# Designing a minibinder against a Roseburia response regulator

The target is a response regulator from Roseburia, possibly a single domain of it: MCILIYEEDRKRRTMLERTIMQYERKKEFAIKVKSFDDAQEAFLHAQQNHIEAAFISMEDRYGHGFFLAKKLKKKNPHLNLIPMSMEPRFEKELMNMHISGYLAGLCTKGKILEELENLRY

The starting binder is: SKEEEEIEELKKEIVEKVAYILKNKKASKESKRDARIIYYMLLKYNKNKQFLELLVRELKEIIAQ

Structure prediction before any mutation:
């Protein structure tokens, strides 16, 4: 399983990476994680690779995460898309993209694990 | 160089299409929001030809709606 992370905040990005790696150790299948603080690099990676789940921050001021999410979901309608935001952003548009989950507010290990359990293969 | 010239032409095309969308009275609120997002992406990510081509494609899709 291939998971993409886009999150500019290093602390939150590291927490996601660590939580996914811990989750993988308890699973019978491999999880490959690629994380980015740069929306262009995330985009270019996703053009060359099949992405099965994406944790994408909506926090960047100019909506780059939202744009990335739209493009990934357009390329793969079955993508497990999990937007992340401290405050509500792009709610109407995100709902229309058939998101798989949502990390609202403070991102905790427990919330991340819940979303990981809900991924569809 | 040739690639630098192609990049400058792509940048010009992006700016022109964004301006067209923002001035279009028939464009939806969502289309104008997307155009503004693309403009800010151009300001930050303007040295990779492949990425600029993606931005142009997105703008063409918005205009065609």
């Amino acid at each position: 399983m291939c998971i993409l992370i886009y999150e500019e905040d290093r602390k939150r990005r590291t927490m996601l990476e660590r939580t996914i790696m811990q989750y993988e150790r308890k699973k019978e299948f491999a999880i490959k994680v690629k994380s980015f603080d740069d929306a262009q690099e995330a985009f270019l990676h996703a053009q060359q690779n099949h992405i099965e789940a994406a944790f994408i921050s909506m926090e960047d001021r100019y909506g780059h995460g939202f744009f990335l999410a739209k493009k990934l979901k357009k390329k793969n309608p079955h993508l497990n898309l999990i937007p992340m935001s401290m405050e509500p952003r792009f709610e109407k548009e995100l709902m229309n993209m058939h998101i798989s989950g949502y990390l609202a507010g403070l991102c905790t290990k427990g919330k991340i694990l819940e979303e990981l359990e809900n991924l569809r293969y | 160089s040739k690639e630098e010239e192609e990049i400058e032409e792509l940048k010009k095309e992006i700016v022109e299409k964004v301006a067209y969308i923002l001035k279009n009275k028939k464009a939806s609120k969502e289309s104008k929001r997307d155009a503004r997002i693309i403009y800010y992406m151009l300001l930050k990510y303007n040295k990779n030809k492949q990425f600029l081509e993606l931005l142009v494609r997105e703008l063409k899709e918005i205009i065609a709606q």

All structures and binding effects described here are computed, not measured.

Variant 1. The starting design, our first parent, receives I38P, Q50Y and E58R. The binder's I38 rests on the target's F67, Q50 touches L44 and hydrogen-bonds to Q47, and E58 lies against F67 while pairing with K71. Predicted affinity falls sharply, and no reliable pose emerges. Proline probably disrupts helix 2, and arginine would bring positive charge toward the target's K71.

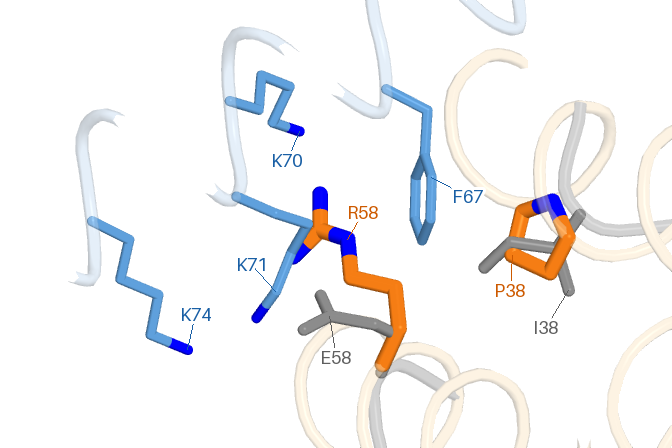
E58R and I38P overlaid on the parent's pose near the target's F67, K70 and K71, with old side chains gray, new ones orange and target residues blue. Throughout, dashed lines are the polar contacts of just the one model drawn; only those that persist from model to model count as bonds in the text.

Variant 2. Next come Y45F, L54S and E61Y. The binder's loop residue Y45 covers the target's D38, A39 and Q40 and hydrogen-bonds to the A39 backbone; L54 contacts F43 and Q47, and E61 pairs with K74. The result is a large fall in predicted affinity, with uncertain placement. Losing the tyrosine hydroxyl or leucine's nonpolar bulk could each contribute.

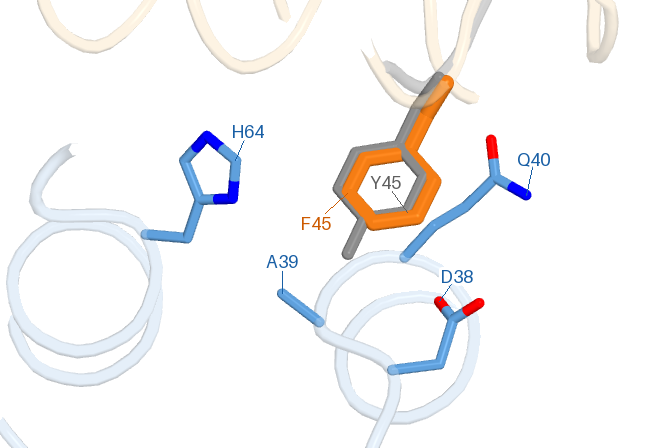
Y45F, superimposed on the parent's pose, beside the target's D38, A39 and Q40.

Variant 3. I37V, Y40H and Y45V alter the residues lying on the target's G63, Y62 and D38–Q40 stretch, respectively. Predicted affinity falls, and the model cannot place the binder with confidence. All three side chains shrink, which may leave this surface poorly covered.

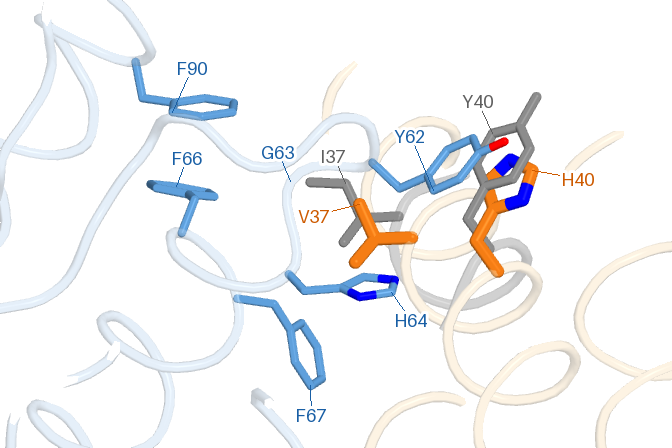
I37V and Y40H near the target's Y62, G63 and H64.

Variant 4. I37A, L54Y and E58L replace the contacts with the target's G63, with F43 and Q47, and with F67 and K71. Predicted affinity falls steeply, leaving no dependable pose. Alanine offers little packing surface and tyrosine may crowd the target's F43, so leucine at 58 cannot be judged separately.

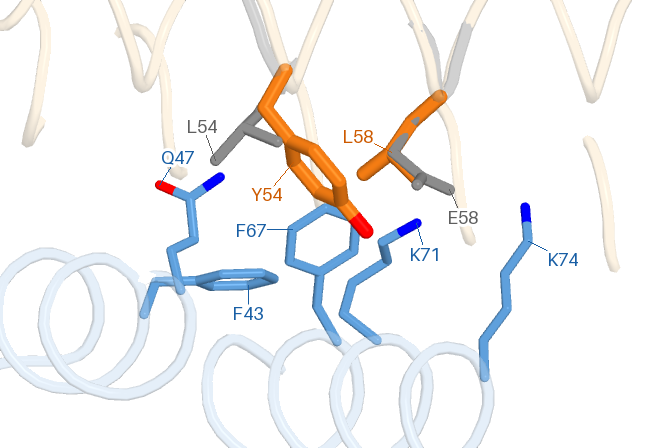
L54Y and E58L in the parent's pose, with the target's F43, Q47, F67 and K71.

Variant 5. This variant combines Y40F, at the target's Y62, with Q50E, at L44 and Q47, and E58M, at F67 and K71. Predicted affinity rises, making it the new parent. The binder's F40 keeps the Y62 contact, and E50 stays on L44 but now hydrogen-bonds to Q48. M58 gives up the K71 salt bridge and reaches F43 as well as F67 and K71. Elsewhere, the binder's M41 gains the target's F43 and D34 gains F67, while E61 loses its pairing with K74. Fuller burial of the target's two phenylalanines plausibly outweighs the lost charge pairs, though no replacement is tested alone.

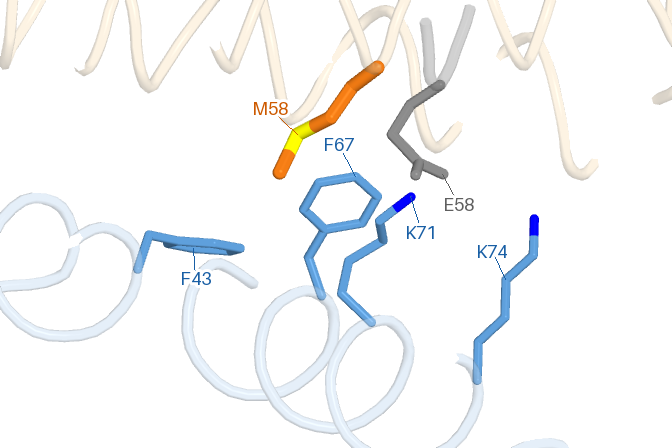
E58M among the target's F43, F67, K71 and K74.

Variant 6. The replacements are L10D, R33Q and L54M. L10, in helix 1, has no lasting target contact; R33 pairs with the target's E93, and L54 sits on F43 and Q47. Predicted affinity rises, and all three carry forward. The binder's D10 remains off the interface, Q33 only grazes the target's F66, F90 and E93, and M54 keeps leucine's partners. Flexible methionine may fit them better, but the contacts do not explain the gain.

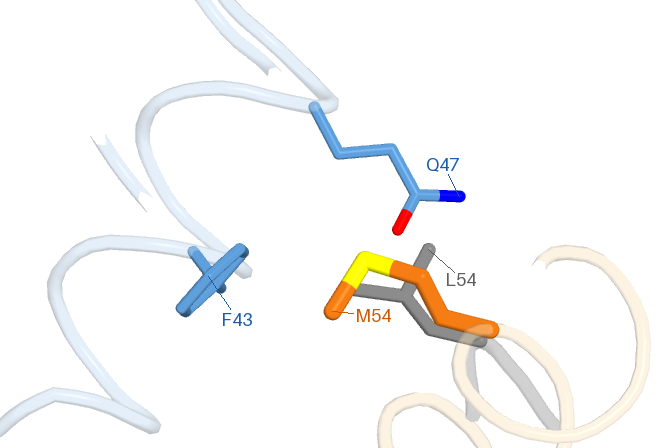
L54M against the target's F43 and Q47.

Variant 7. F40Y and M58E restore starting residues at the target's Y62 and at F43, F67 and K71, while M41F replaces a methionine touching F43, H64 and F67. Predicted affinity falls a long way. The binder's Y40 stays on the target's Y62, F41 picks up A39, and E58 regains the K71 salt bridge, but both F41 and E58 lose F43. Uncovering that ring is a likely cost.

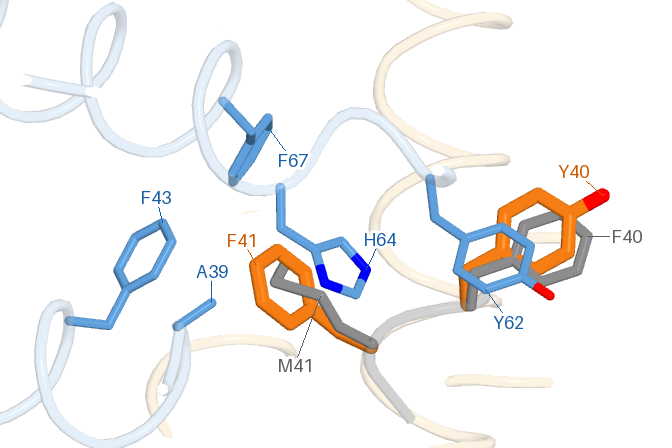
M41F and F40Y with the target's A39, F43, Y62, H64 and F67.

Variant 8. Here the parent takes I37S, E50K and R57K. Its I37 now lies on the target's H64 and F67, E50 contacts L44 and Q48, and R57 just brushes Q47. There is a steep fall in predicted affinity and no trustworthy pose. Serine is probably too small and polar for the aromatic patch, and the charge reversal at 50 may add to the loss.

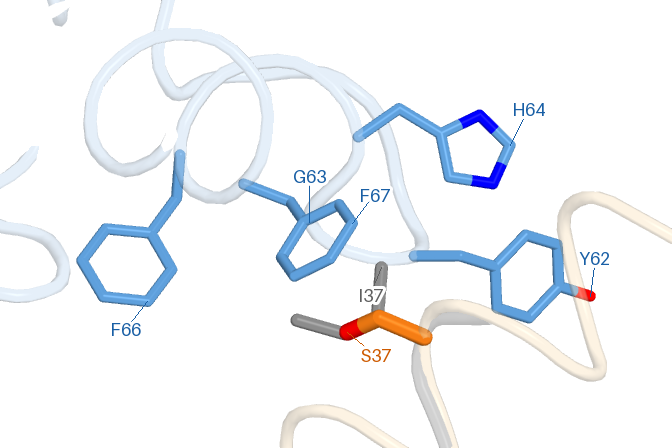
I37S, placed in the parent's pose, near the target's H64, F66 and F67.

Variant 9. Q33S, Y45W and M58D change a marginal contact near the target's F66, the tyrosine over D38–Q40, and the methionine on F43, F67 and K71. Predicted affinity falls markedly. The binder's S33 has no persistent partner, while W45 keeps tyrosine's contacts and adds the target's H64. D58 pairs with K71 and the binder's M54 also reaches that lysine, but position 58 loses F43. As in variant 7, a salt bridge seems a poor exchange for nonpolar packing.

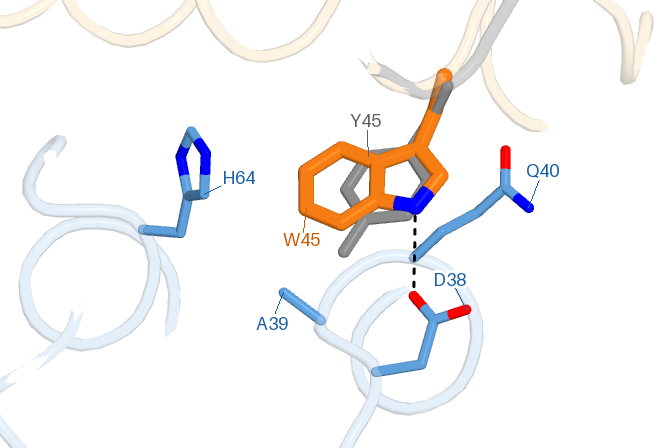
Y45W beside the target's D38, A39, Q40 and H64.

Variant 10. Y45W, again at the target's D38–Q40, is joined by E50V, at L44 and Q48, and M54Y, at F43 and Q47. Predicted affinity falls heavily, and the binding position is unresolved. Valine cannot make glutamate's hydrogen bond and favors helices less, while the larger rings may be hard to accommodate.

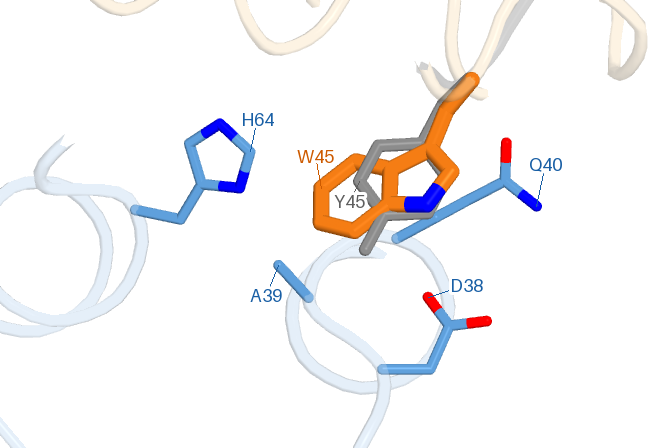
Y45W overlaid on the parent's pose at the target's D38, A39 and Q40.

Variant 11. The replacements are E30R, M54L and E61L. In this parent E30 pairs with the target's K70, M54 covers F43 and Q47, and E61 scarcely reaches K71. A large fall in predicted affinity follows, without a convincing pose. Leucine at 54 was compatible with earlier parents, so suspicion leans toward arginine being repelled by the target's lysines.

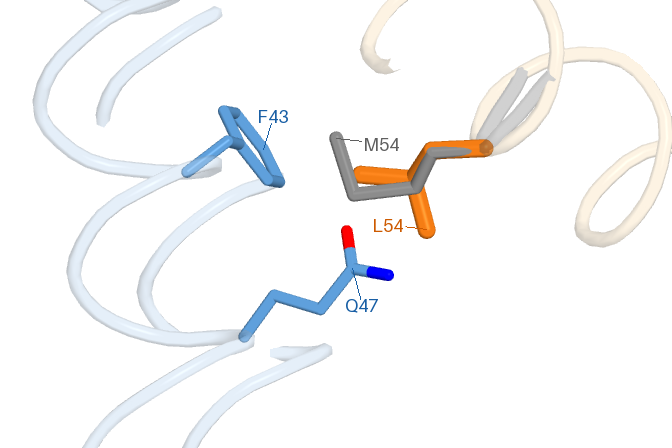
M54L, shown in the parent's pose, with the target's F43 and Q47.

Variant 12. I7K changes a helix 1 residue with no stable target contact, I37L the one on the target's H64 and F67, and F40M the one on Y62. Predicted affinity rises, and this becomes the parent. The binder's K7 stays off the interface, L37 now lies on the target's F66 and F67, and M40 retains Y62. New polar links also appear: the binder's E30 to K74, D34 to K71 and Q33 to K70. Leucine may seat helix 2 closer to these lysines, although the credit belongs to the set.

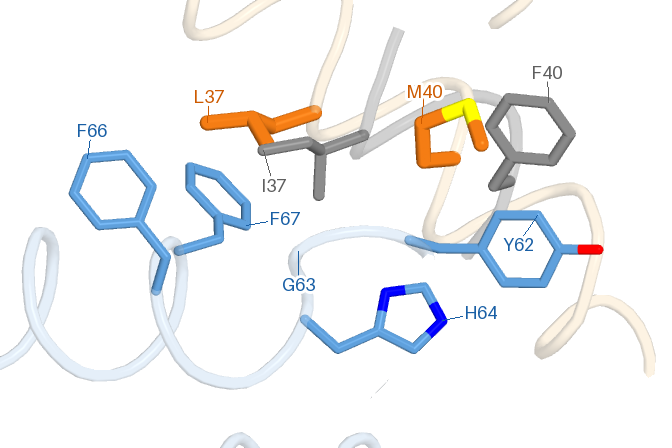
I37L and F40M near the target's Y62, H64, F66 and F67.

Variant 13. L37I, F51A and M54L act on the residues covering the target's F66 and F67, its Q40, F43 and L44, and its F43 and Q47. Predicted affinity falls sharply, with no well-defined pose. Two replacements merely restore earlier residues, so the gap left by removing the binder's F51 ring is the likeliest cause.

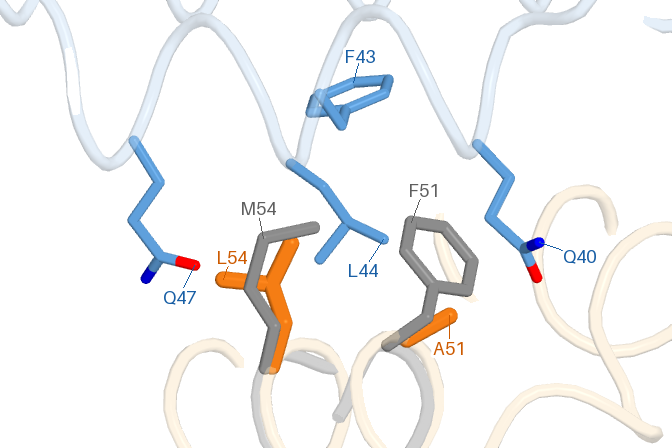
M54L and F51A superimposed on the parent's pose by the target's Q40, F43, L44 and Q47.

Variant 14. This one carries E30Y, Y45V and R57S. The parent's E30 pairs with the target's K70 and K74, Y45 spans D38–Q40 and H64, and R57 skims Q47. Predicted affinity falls far, and placement is unreliable. Tyrosine lacks the charge that suits the lysines, and valine probably cannot span the surface Y45 covers.

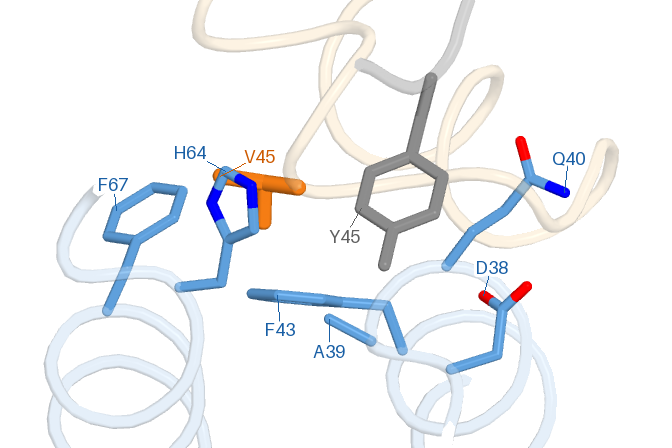
Y45V in the parent's pose, near the target's D38, A39, Q40 and H64.

Variant 15. I38M, E50D and F51N alter the contacts with the target's F67, with L44 and Q48, and with Q40, F43 and L44. The fall in predicted affinity is large, and no credible pose results. Asparagine likely makes a poor cover for the target's F43 and L44, and aspartate may not reach Q48.

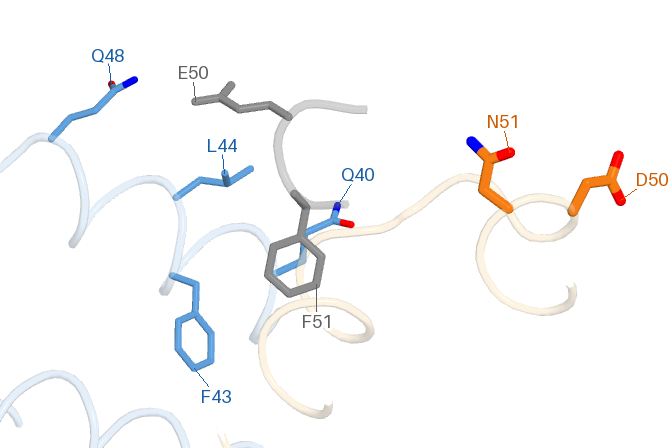
F51N and E50D overlaid on the parent's pose at the target's F43, L44 and Q48.

Variant 16. L37F is combined with N48T and E50I. The parent's L37 rests on the target's F66 and F67, loop residue N48 on Q40, and E50 on L44 and Q48. Predicted affinity falls steeply, and the arrangement is uncertain. Phenylalanine may overfill the site at 37, threonine may disturb the loop, and isoleucine forfeits a hydrogen bond.

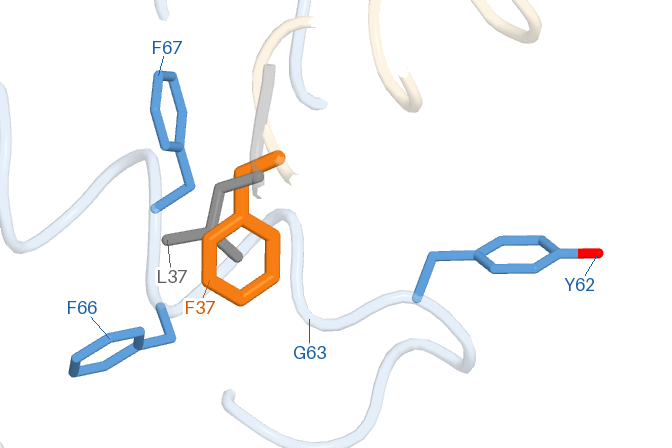
L37F near the target's Y62, G63, F66 and F67.

Variant 17. E30D and D34E swap the acids that pair with the target's K70 and K74, and with K70 and K71, while E50A trims the residue on L44 and Q48. Predicted affinity falls sharply, again without a secure pose. Both swaps conserve charge, so side-chain reach may matter, but the loss of the binder's E50 could equally be responsible.

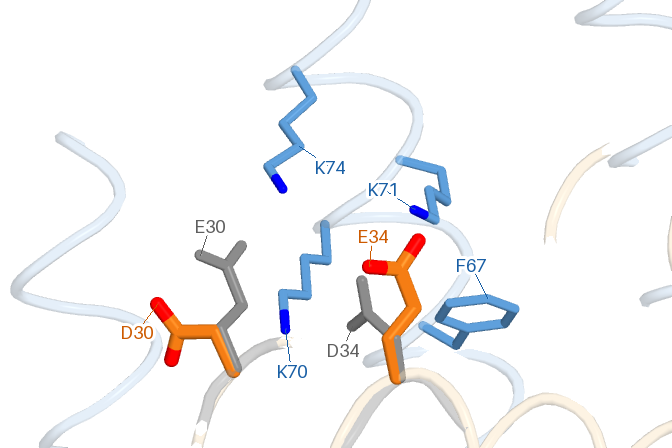
D34E and E30D, set in the parent's pose, with the target's K70, K71 and K74.

The best design overall is variant 12, with a confidently modelled interface and predicted affinity far above the start. It carries I7K, L10D, R33Q, I37L, Y40M, Q50E, L54M and E58M: SKEEEEKEEDKKEIVEKVAYILKNKKASKESKQDARLIYMMLLKYNKNKEFLEMLVRMLKEIIAQ

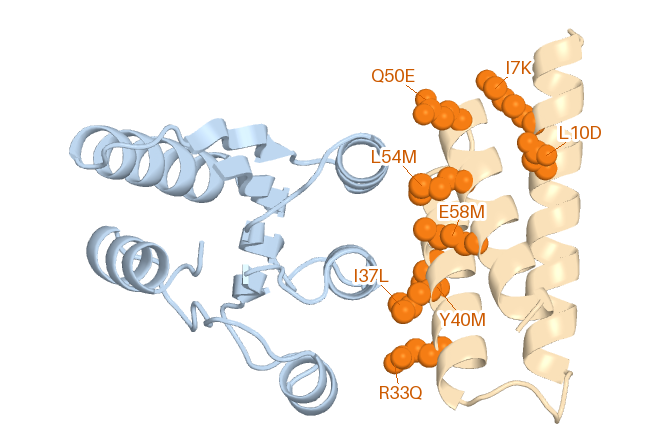
The final complex, with the target pale blue, the binder pale orange and side chains that differ from the start as orange spheres.

The predictions favor a nonpolar center over the target's F43 and F67, built from the binder's L37, I38, M41, F51, M54 and M58. Methionine is favored at 41, 54 and 58, with a ring at 51, leucine at 37, and methionine at 40 against the target's Y62. Around this center, the binder's E30, D34 and Q33 meet the target's K70, K71 and K74 cluster. The binder's K44 pairs with the target's E8, Y45 covers D38–Q40 and hydrogen-bonds to the A39 backbone, and E50 reaches Q48.

The predictions disfavor small or polar residues in the center, larger rings at 37, 41 or 54, proline in helix 2, positive charge facing the lysines, and an acid at 58 in place of methionine. Every variant that replaces the binder's Y45 or E50 also has lower predicted affinity. Since replacements always come in threes, each single-position preference remains an inference.